# Nanobody variants against a bacterial heavy metal sensor kinase

The target is a bacterial heavy metal sensor signal transduction histidine kinase.

Target sequence: MKELPIIWQRLVDSQGRTCNRCSTTYESLQEAVAKLEEALRPLDIEIKFETREIDRESFKADPSQSNRVWIADKPIEDWLGASIASSPCCSVCGDSECRTLELGSDVFEVIPPNLVIRAVLVAASQLIGSGRESSNSKPKSCSD

Starting nanobody: EVQLVESGGGLVQAGGSLRLSCVASGITIANNLLAWYRQPPGNERDWVATILLDNTFYADSVKGRFTVSRDNAKNTLYLQMNSLEPEDTATYYCWDLEYGIWGQGTLVTVSS

This is the structural model for those sequences.
Amino acid sequence: MKELPIIWQRLVDSQGRTCNRCSTTYESLQEAVAKLEEALRPLDIEIKFETREIDRESFKADPSQSNRVWIADKPIEDWLGASIASSPCCSVCGDSECRTLELGSDVFEVIPPNLVIRAVLVAASQLIGSGRESSNSKPKSCSD
Amino acid sequence: EVQLVESGGGLVQAGGSLRLSCVASGITIANNLLAWYRQPPGNERDWVATILLDNTFYADSVKGRFTVSRDNAKNTLYLQMNSLEPEDTATYYCWDLEYGIWGQGTLVTVSS
Repeated sequence: MKELPIIWQRLVDSQGRTCNRCSTTYESLQEAVAKLEEALRPLDIEIKFETREIDRESFKADPSQSNRVWIADKPIEDWLGASIASSPCCSVCGDSECRTLELGSDVFEVIPPNLVIRAVLVAASQLIGSGRESSNSKPKSCSD
Repeated sequence: EVQLVESGGGLVQAGGSLRLSCVASGITIANNLLAWYRQPPGNERDWVATILLDNTFYADSVKGRFTVSRDNAKNTLYLQMNSLEPEDTATYYCWDLEYGIWGQGTLVTVSS
């Protein structure tokens, strides 16, 4: 069983709240992870989804650390060939600019589920390639 | 509009072959995970085969007999089924992970 970690990090205030942009991205991640787990199970790949929090002090020091996603220890933008920018954000974040994802001419304040899936698929294909040199693929049971 | 449309099912004698096609529209299949599933009459849907980029994966029950492939220029996924057995009788569905879309299915009946 090969593990594929996904880590999502966001600003959380003292009351446990996060901004709307982050909450909606979380919904996207939950949807994507559910589909990915079902699809990747026959391939012997297990998704390990974790969340992390940063506080307001850390956010002020680097706002781009909020709503950040890593897949297999690399930022999601690297898997997509995208870049990171910013746009003005809501009151939970204060008077700041928050992370956006730019892909071609499109700007995403919320990462949609299909982009999460696309990034994970690229990462999964590399994970399969790196592990194939000495071991043959094992048969996969459909009963799982 | 994103659509997957299967074709190529039919009645075939045991030992025979069929090739199923799944034509995608509204999406590009090149960097997607695409899969074939099948649902035997009165049973749950079972995984058959998956293609992810240049990697292919098969259920034990079909390994060596079925081959999944795709033609990116035609935006089409294929399932070549050889040495068919009566237990291969099912409705075959293609599935796209990125958008979570199922085709309508194509019935394959293998008679003894």

All structures and binding changes described here are computed predictions, not experimental observations.

## 1. N32D + Y99D

N32D + Y99D (numbered sequentially along the chain) is predicted to improve binding and becomes the current lead. Binder position 32, in CDR1, grazes target Leu121 before and after. In CDR3, Tyr99 brushes target Arg118, whereas Asp99 brushes target Lys35. Added negative charge may suit these basic residues, but such faint contacts do not settle the cause.

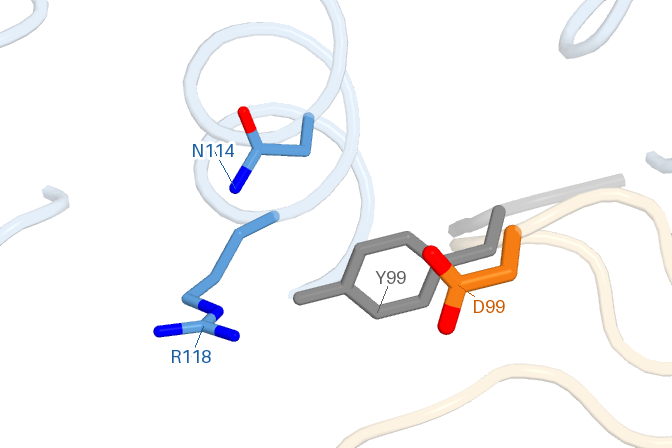
Y99D near target Asn114 and Arg118, with the old side chain gray, the new one orange and target residues blue. Only one of the repeated predictions is pictured each time, with dashes for its possible hydrogen bonds; a bond that most other predictions lack is treated as absent in the text.

## 2. L53Q + N55Y + F57A + G100D

The predicted effect of L53Q + N55Y + F57A + G100D is positive, and all four changes carry forward. In CDR2, Gln53 keeps leucine's contact with target Ser125. Tyr55 packs against target Ile128 and hydrogen bonds to its backbone, where asparagine made only light contact. Ala57 rests on target Pro42, giving up phenylalanine's contacts with Leu43 and Ile128.

In CDR3, Asp100 forms a salt bridge with target Lys35, where glycine had no steady partner. The pose shifts, adding packing between binder Leu52 and target Leu43, and between binder Glu98 and target Arg118. The new polar bonds plausibly help, though no change is isolated.

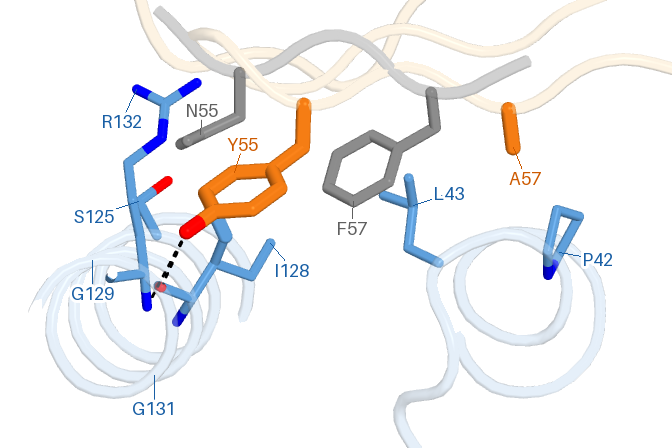
N55Y + F57A beside target Pro42, Leu43, Ile128 and Gly129.

## 3. N31Q

N31Q leaves predicted binding essentially unchanged and is not kept. The longer CDR1 amide skims target Val122 as well as Leu121, but both contacts are marginal, suggesting a peripheral position.

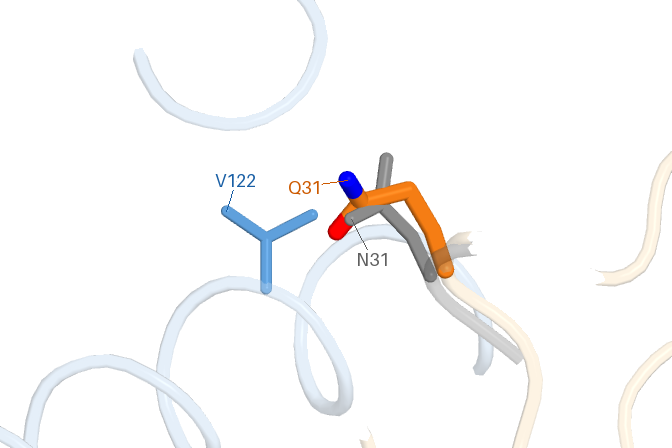
N31Q beside target Val122.

## 4. D32F + E98D

D32F + E98D is predicted to weaken binding, so the current lead stays. Binder Phe32 loses aspartate's faint contact with target Leu121. In CDR3, the shorter Asp98 gives up glutamate's packing and salt bridge with target Arg118, only grazing that helix. New CDR2 packing against target Ala124 and Leu43 does not compensate, and either change could be responsible.

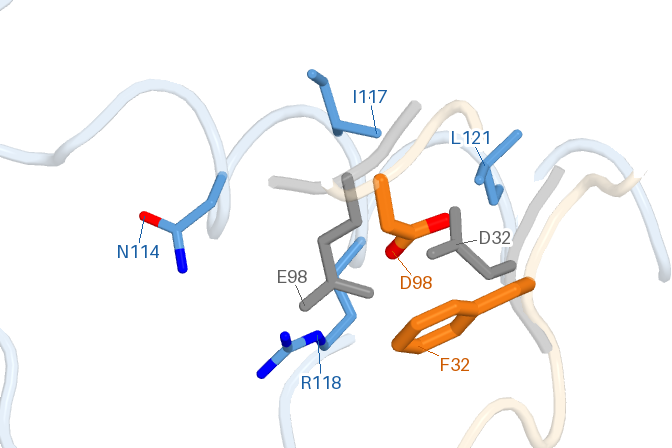
D32F + E98D with target Asn114, Ile117, Arg118 and Leu121.

## 5. L52N

L52N is predicted to impair binding severely and is dropped. In CDR2, Leu52 lies against target Leu43 and Leu121; with asparagine, no reliable pose emerges. A polar amide probably cannot replace a hydrocarbon side chain between two leucines.

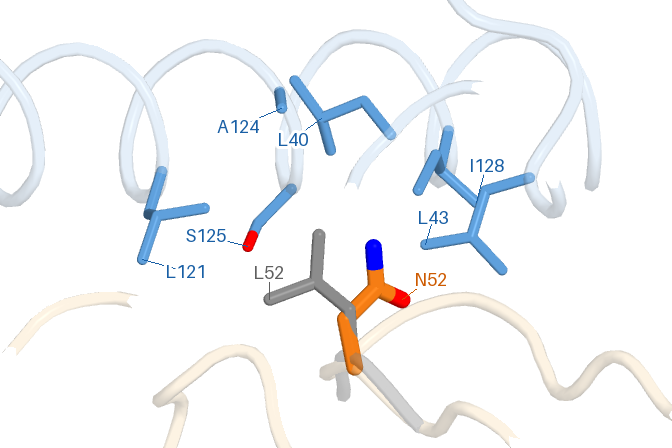
L52N overlaid on the earlier pose, among target Leu40, Leu43, Leu121 and Ala124.

## 6. Q53T + W95V

For Q53T + W95V, the predicted effect is strongly negative, and the current lead stands. Binder Gln53 and Trp95 contact target Ser125 and Ala39, respectively, but the variant cannot be placed with confidence. Removing the large CDR3 ring may leave a gap over the small alanine, although the threonine could also contribute.

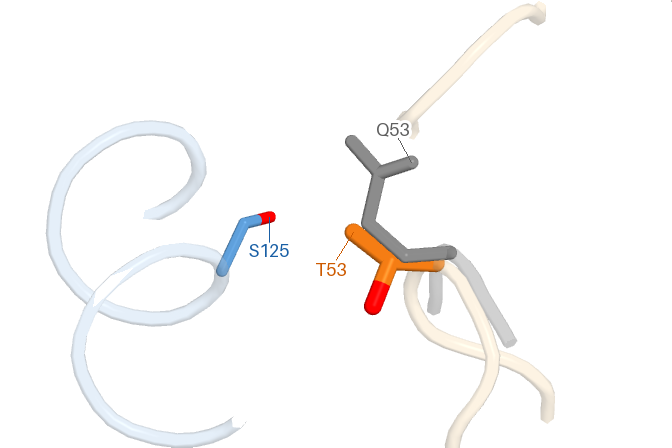
Q53T overlaid on the earlier pose, beside target Ser125.

## 7. Q53P + D54E + E98V + D99Y

Q53P + D54E + E98V + D99Y is predicted to impair binding and is set aside. Binder Pro53 loosens the contact with target Ser125, while previously unengaged position 54 gains a backbone hydrogen bond to target Arg132. Binder Val98 packs against target Asn114 and Arg118 without the salt bridge, and binder Tyr99 hydrogen bonds to that arginine.

Binder Tyr55 gains target Leu43, but binder Leu52 and Ala57 lose their packing on the target's Pro42 and Leu43 loop. That loss may outweigh the added hydrogen bonds.

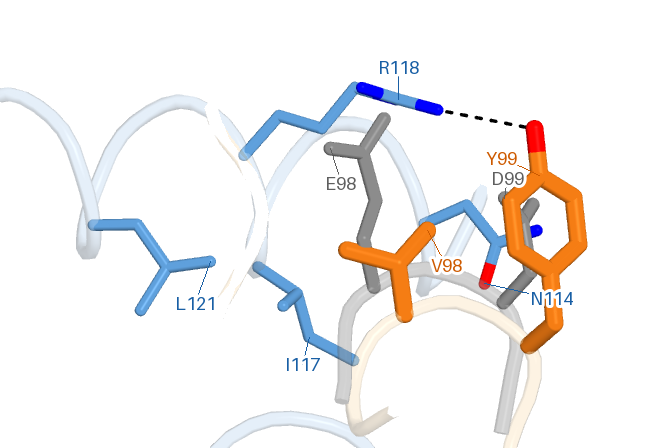
E98V + D99Y facing target Asn114, Ile117, Arg118 and Leu121.

## 8. D100E

The predicted effect of D100E is negative, so aspartate stays. Binder Glu100 preserves the salt bridge with target Lys35 and adds packing against it. The contacts do not explain the loss, though a longer, more flexible side chain may cost more to hold in place.

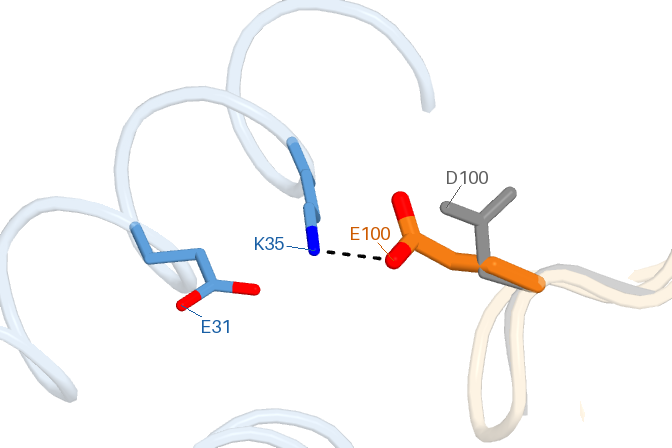
D100E near target Glu31 and Lys35.

## 9. L33E + W95Y + L97M + D99G

L33E + W95Y + L97M + D99G is predicted to weaken binding greatly and is discarded. In the current lead, Leu33, Trp95 and Leu97 converge on target Ala39, and both leucines reach target Leu121; binder Asp99 only brushes target Asn114. The variant has no dependable pose. Burying a charge at position 33 is one likely problem, but three packing residues change together.

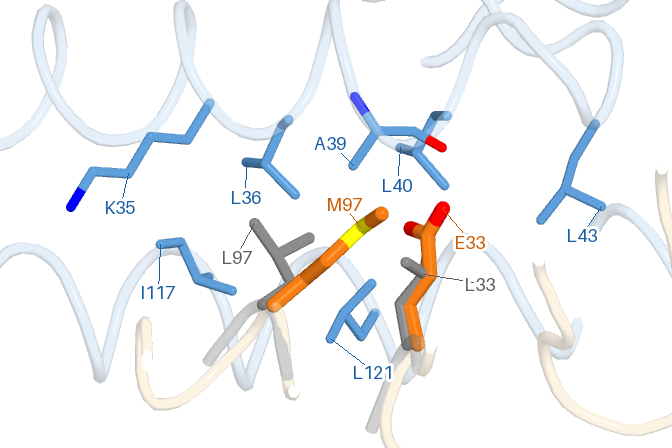
L33E + L97M overlaid on the earlier pose, with target Lys35, Ala39, Ile117 and Leu121.

## 10. T50L

T50L has a strongly negative predicted effect and is not kept. In CDR2, Thr50 sits against target Leu43, while leucine touches both Leu43 and Pro42. Contacts alone do not account for the drop; the larger side chain may crowd this target loop.

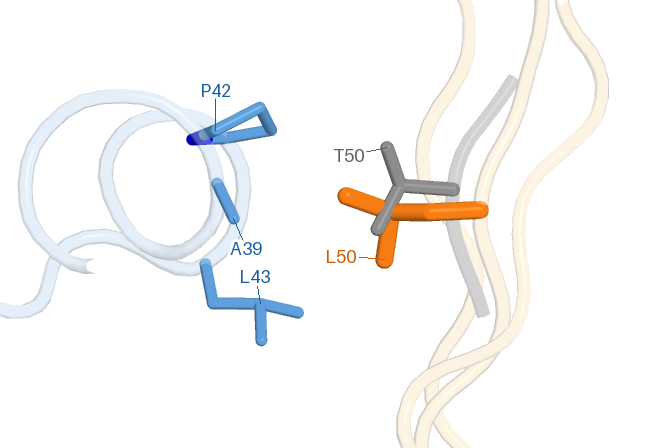
T50L beside target Ala39, Pro42 and Leu43.

## 11. D32N + L33F + L52A + D100N

D32N + L33F + L52A + D100N is predicted to impair binding sharply, leaving the current lead in place. No trustworthy pose results. Binder Ala52 likely falls short of target Leu43 and Leu121, and neutral Asn100 cannot form the salt bridge to target Lys35. The two CDR1 changes near target Leu121 further obscure the cause.

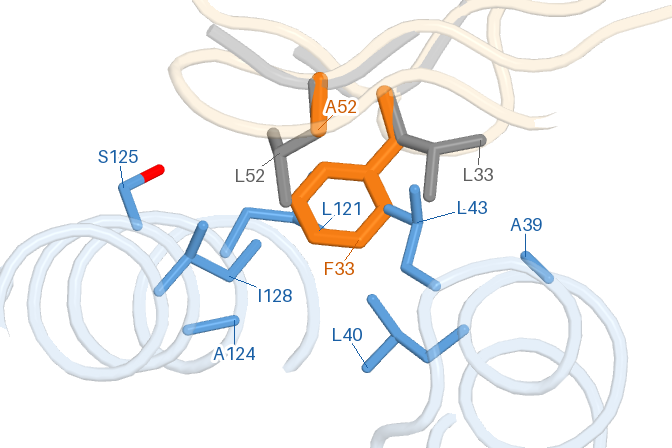
L33F + L52A overlaid on the earlier pose, with target Ala39, Leu43 and Leu121.

## 12. L33M + D100W

With L33M + D100W, binding is predicted to weaken greatly, and neither change is kept. The variant's placement is uncertain. Binder Trp100 removes the charge that paired with target Lys35, and flexible Met33 may fit target Ala39 and Leu121 less snugly than leucine.

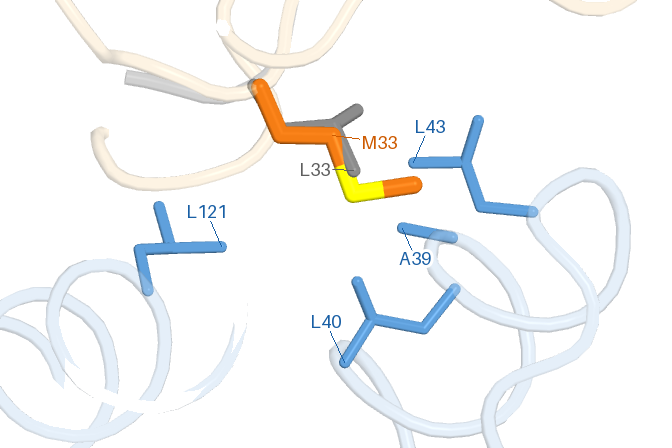
L33M overlaid on the earlier pose, near target Ala39, Leu40, Leu43 and Leu121.

## 13. L97D

L97D is predicted to impair binding severely and is dropped. In CDR3, Leu97 spans two target helices, touching Lys35 and Ala39 on one and Ile117 and Leu121 on the other. Aspartate yields no reliable pose, probably because this largely nonpolar site cannot repay the cost of stripping water from a carboxylate.

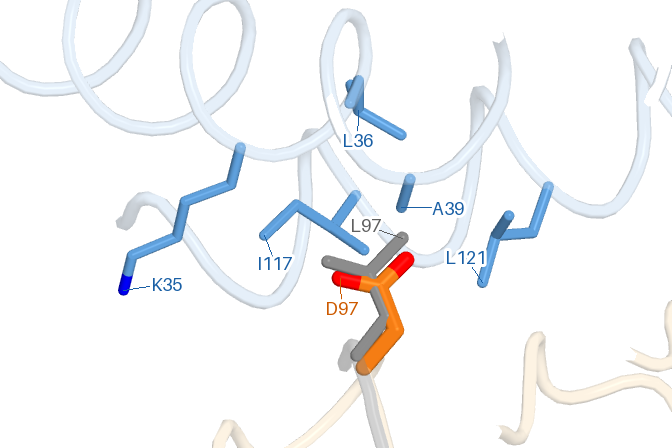
L97D overlaid on the earlier pose, among target Lys35, Ala39, Ile117 and Leu121.

## 14. Y55G + L97Q + D99A + D100E

The predicted effect of Y55G + L97Q + D99A + D100E is strongly negative, so the current lead remains. Without a credible pose, the reasons are inferred. Binder Gly55 has no side chain to engage target Ile128, Gln97 brings a polar group between the target helices, and D100E is already unfavorable alone.

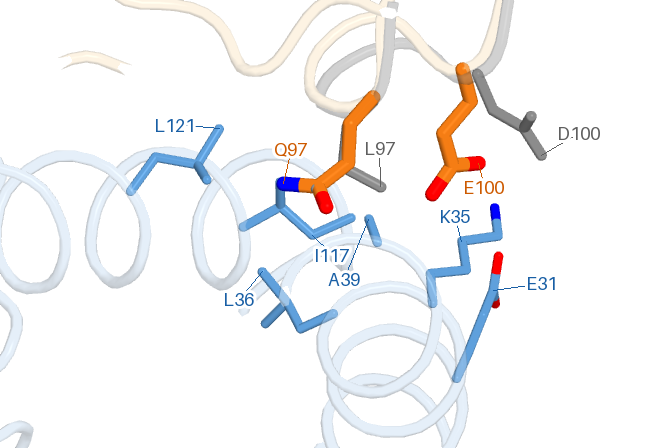
L97Q + D100E overlaid on the earlier pose, with target Glu31, Lys35, Ile117 and Leu121.

## 15. Q53K + D54E

Q53K + D54E has a roughly neutral predicted effect and is not carried forward. Binder Lys53 rests against target Ser125 as glutamine does, and position 54 still lacks a steady partner. Both positions appear to tolerate these polar replacements.

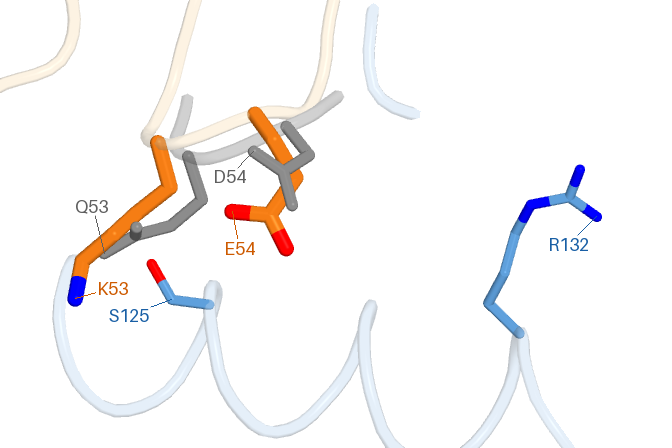
Q53K + D54E near target Ser125 and Arg132.

## 16. L97I

L97I is predicted to weaken binding sharply, so leucine stays. Binder Ile97 keeps target Lys35 and Ile117 and gains Leu36, but loses Ala39 and Leu121. Isoleucine branches closer to the backbone, so the site appears to need leucine's shape as well as its hydrophobicity.

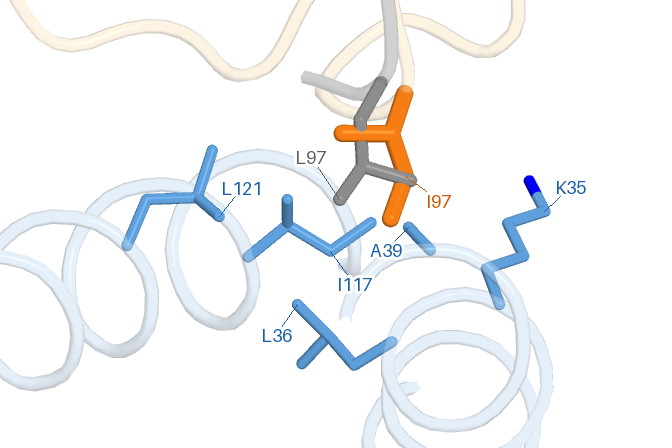
L97I among target Lys35, Leu36, Ala39, Ile117 and Leu121.

## 17. L33F + Y55M + T56I + D99L

L33F + Y55M + T56I + D99L is predicted to impair binding and is set aside. Binder Phe33 retains target Ala39 and Leu121, and Met55 retains target Ile128 but loses the hydrogen bond. Binder positions 56 and 99 lose their faint contacts, while Glu98 moves its packing from target Arg118 to Leu121. The missing hydrogen bond is one possible cause among several.

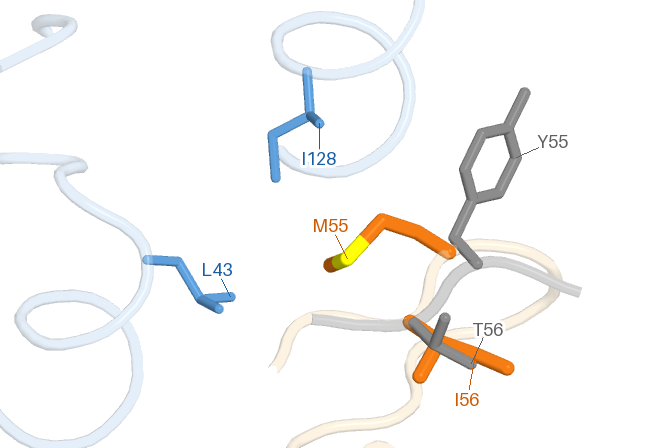
Y55M + T56I near target Leu43 and Ile128, with the old binder overlaid on the new pose.

## 18. E98V

E98V is predicted to strengthen binding and becomes the current lead. Binder Glu98 has both packing and a salt bridge with target Arg118, whereas valine only skims target Asn114, Ile117, Arg118 and Leu121. These contacts do not explain the gain, although a small nonpolar group may be easier to accommodate beside the hydrophobic patch. The loss in variant 7 therefore probably arises from the accompanying changes or their combination with valine.

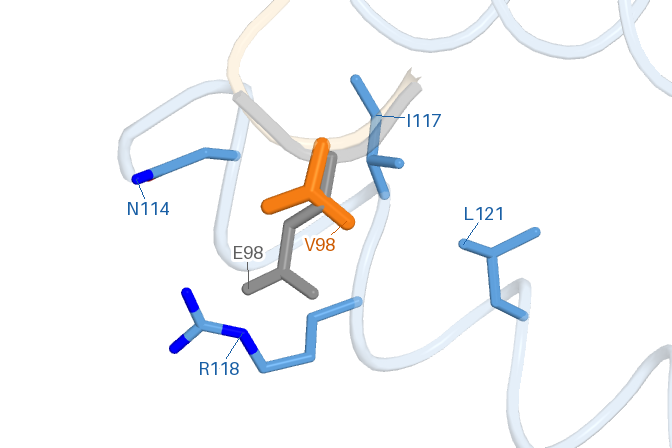
E98V facing target Asn114, Ile117, Arg118 and Leu121.

## The resulting design

Variant 18 is the best overall and is predicted to bind far more strongly than the starting nanobody. It carries N32D + L53Q + N55Y + F57A + E98V + Y99D + G100D.

Final sequence: EVQLVESGGGLVQAGGSLRLSCVASGITIANDLLAWYRQPPGNERDWVATILQDYTAYADSVKGRFTVSRDNAKNTLYLQMNSLEPEDTATYYCWDLVDDIWGQGTLVTVSS

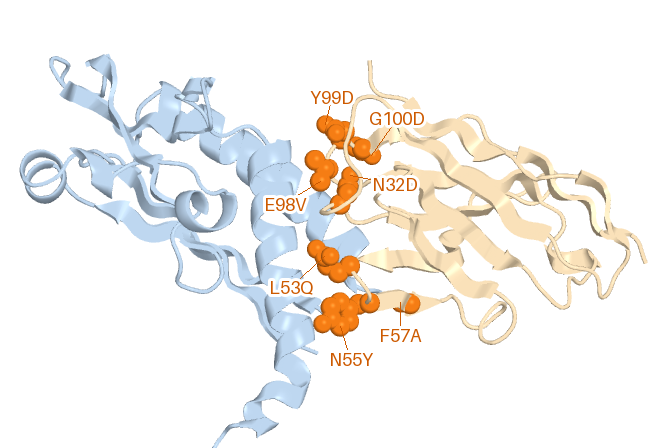
The whole final complex, with the target pale blue, the binder pale orange and side chains that differ from the start as orange spheres.

## What this target wants from a binder

The predictions favor a closely fitted hydrophobic core. Binder Leu33, Leu52 and Leu97 surround target Leu121, and binder Trp95 joins Leu33 and Leu97 over target Ala39. Single changes support leucine most directly at positions 52 and 97. Binder Trp47, from the framework, joins Thr50 and Ala57 in covering target Pro42 and Leu43.

Around this core, the favored design has two polar anchors. Binder Asp100 pairs with target Lys35 and is preferred to glutamate. Binder Tyr55 packs against target Ile128 and Gly129, hydrogen bonding to the latter's backbone in the final model. At binder position 98, valine is favored over a salt-bridging glutamate, while positions 31, 53 and 54 tolerate some polar replacements.

The predictions argue against polar or charged replacements for the core leucines, altered branching at position 97, and leucine's extra bulk at position 50. An added contact or salt bridge does not by itself mean stronger predicted binding.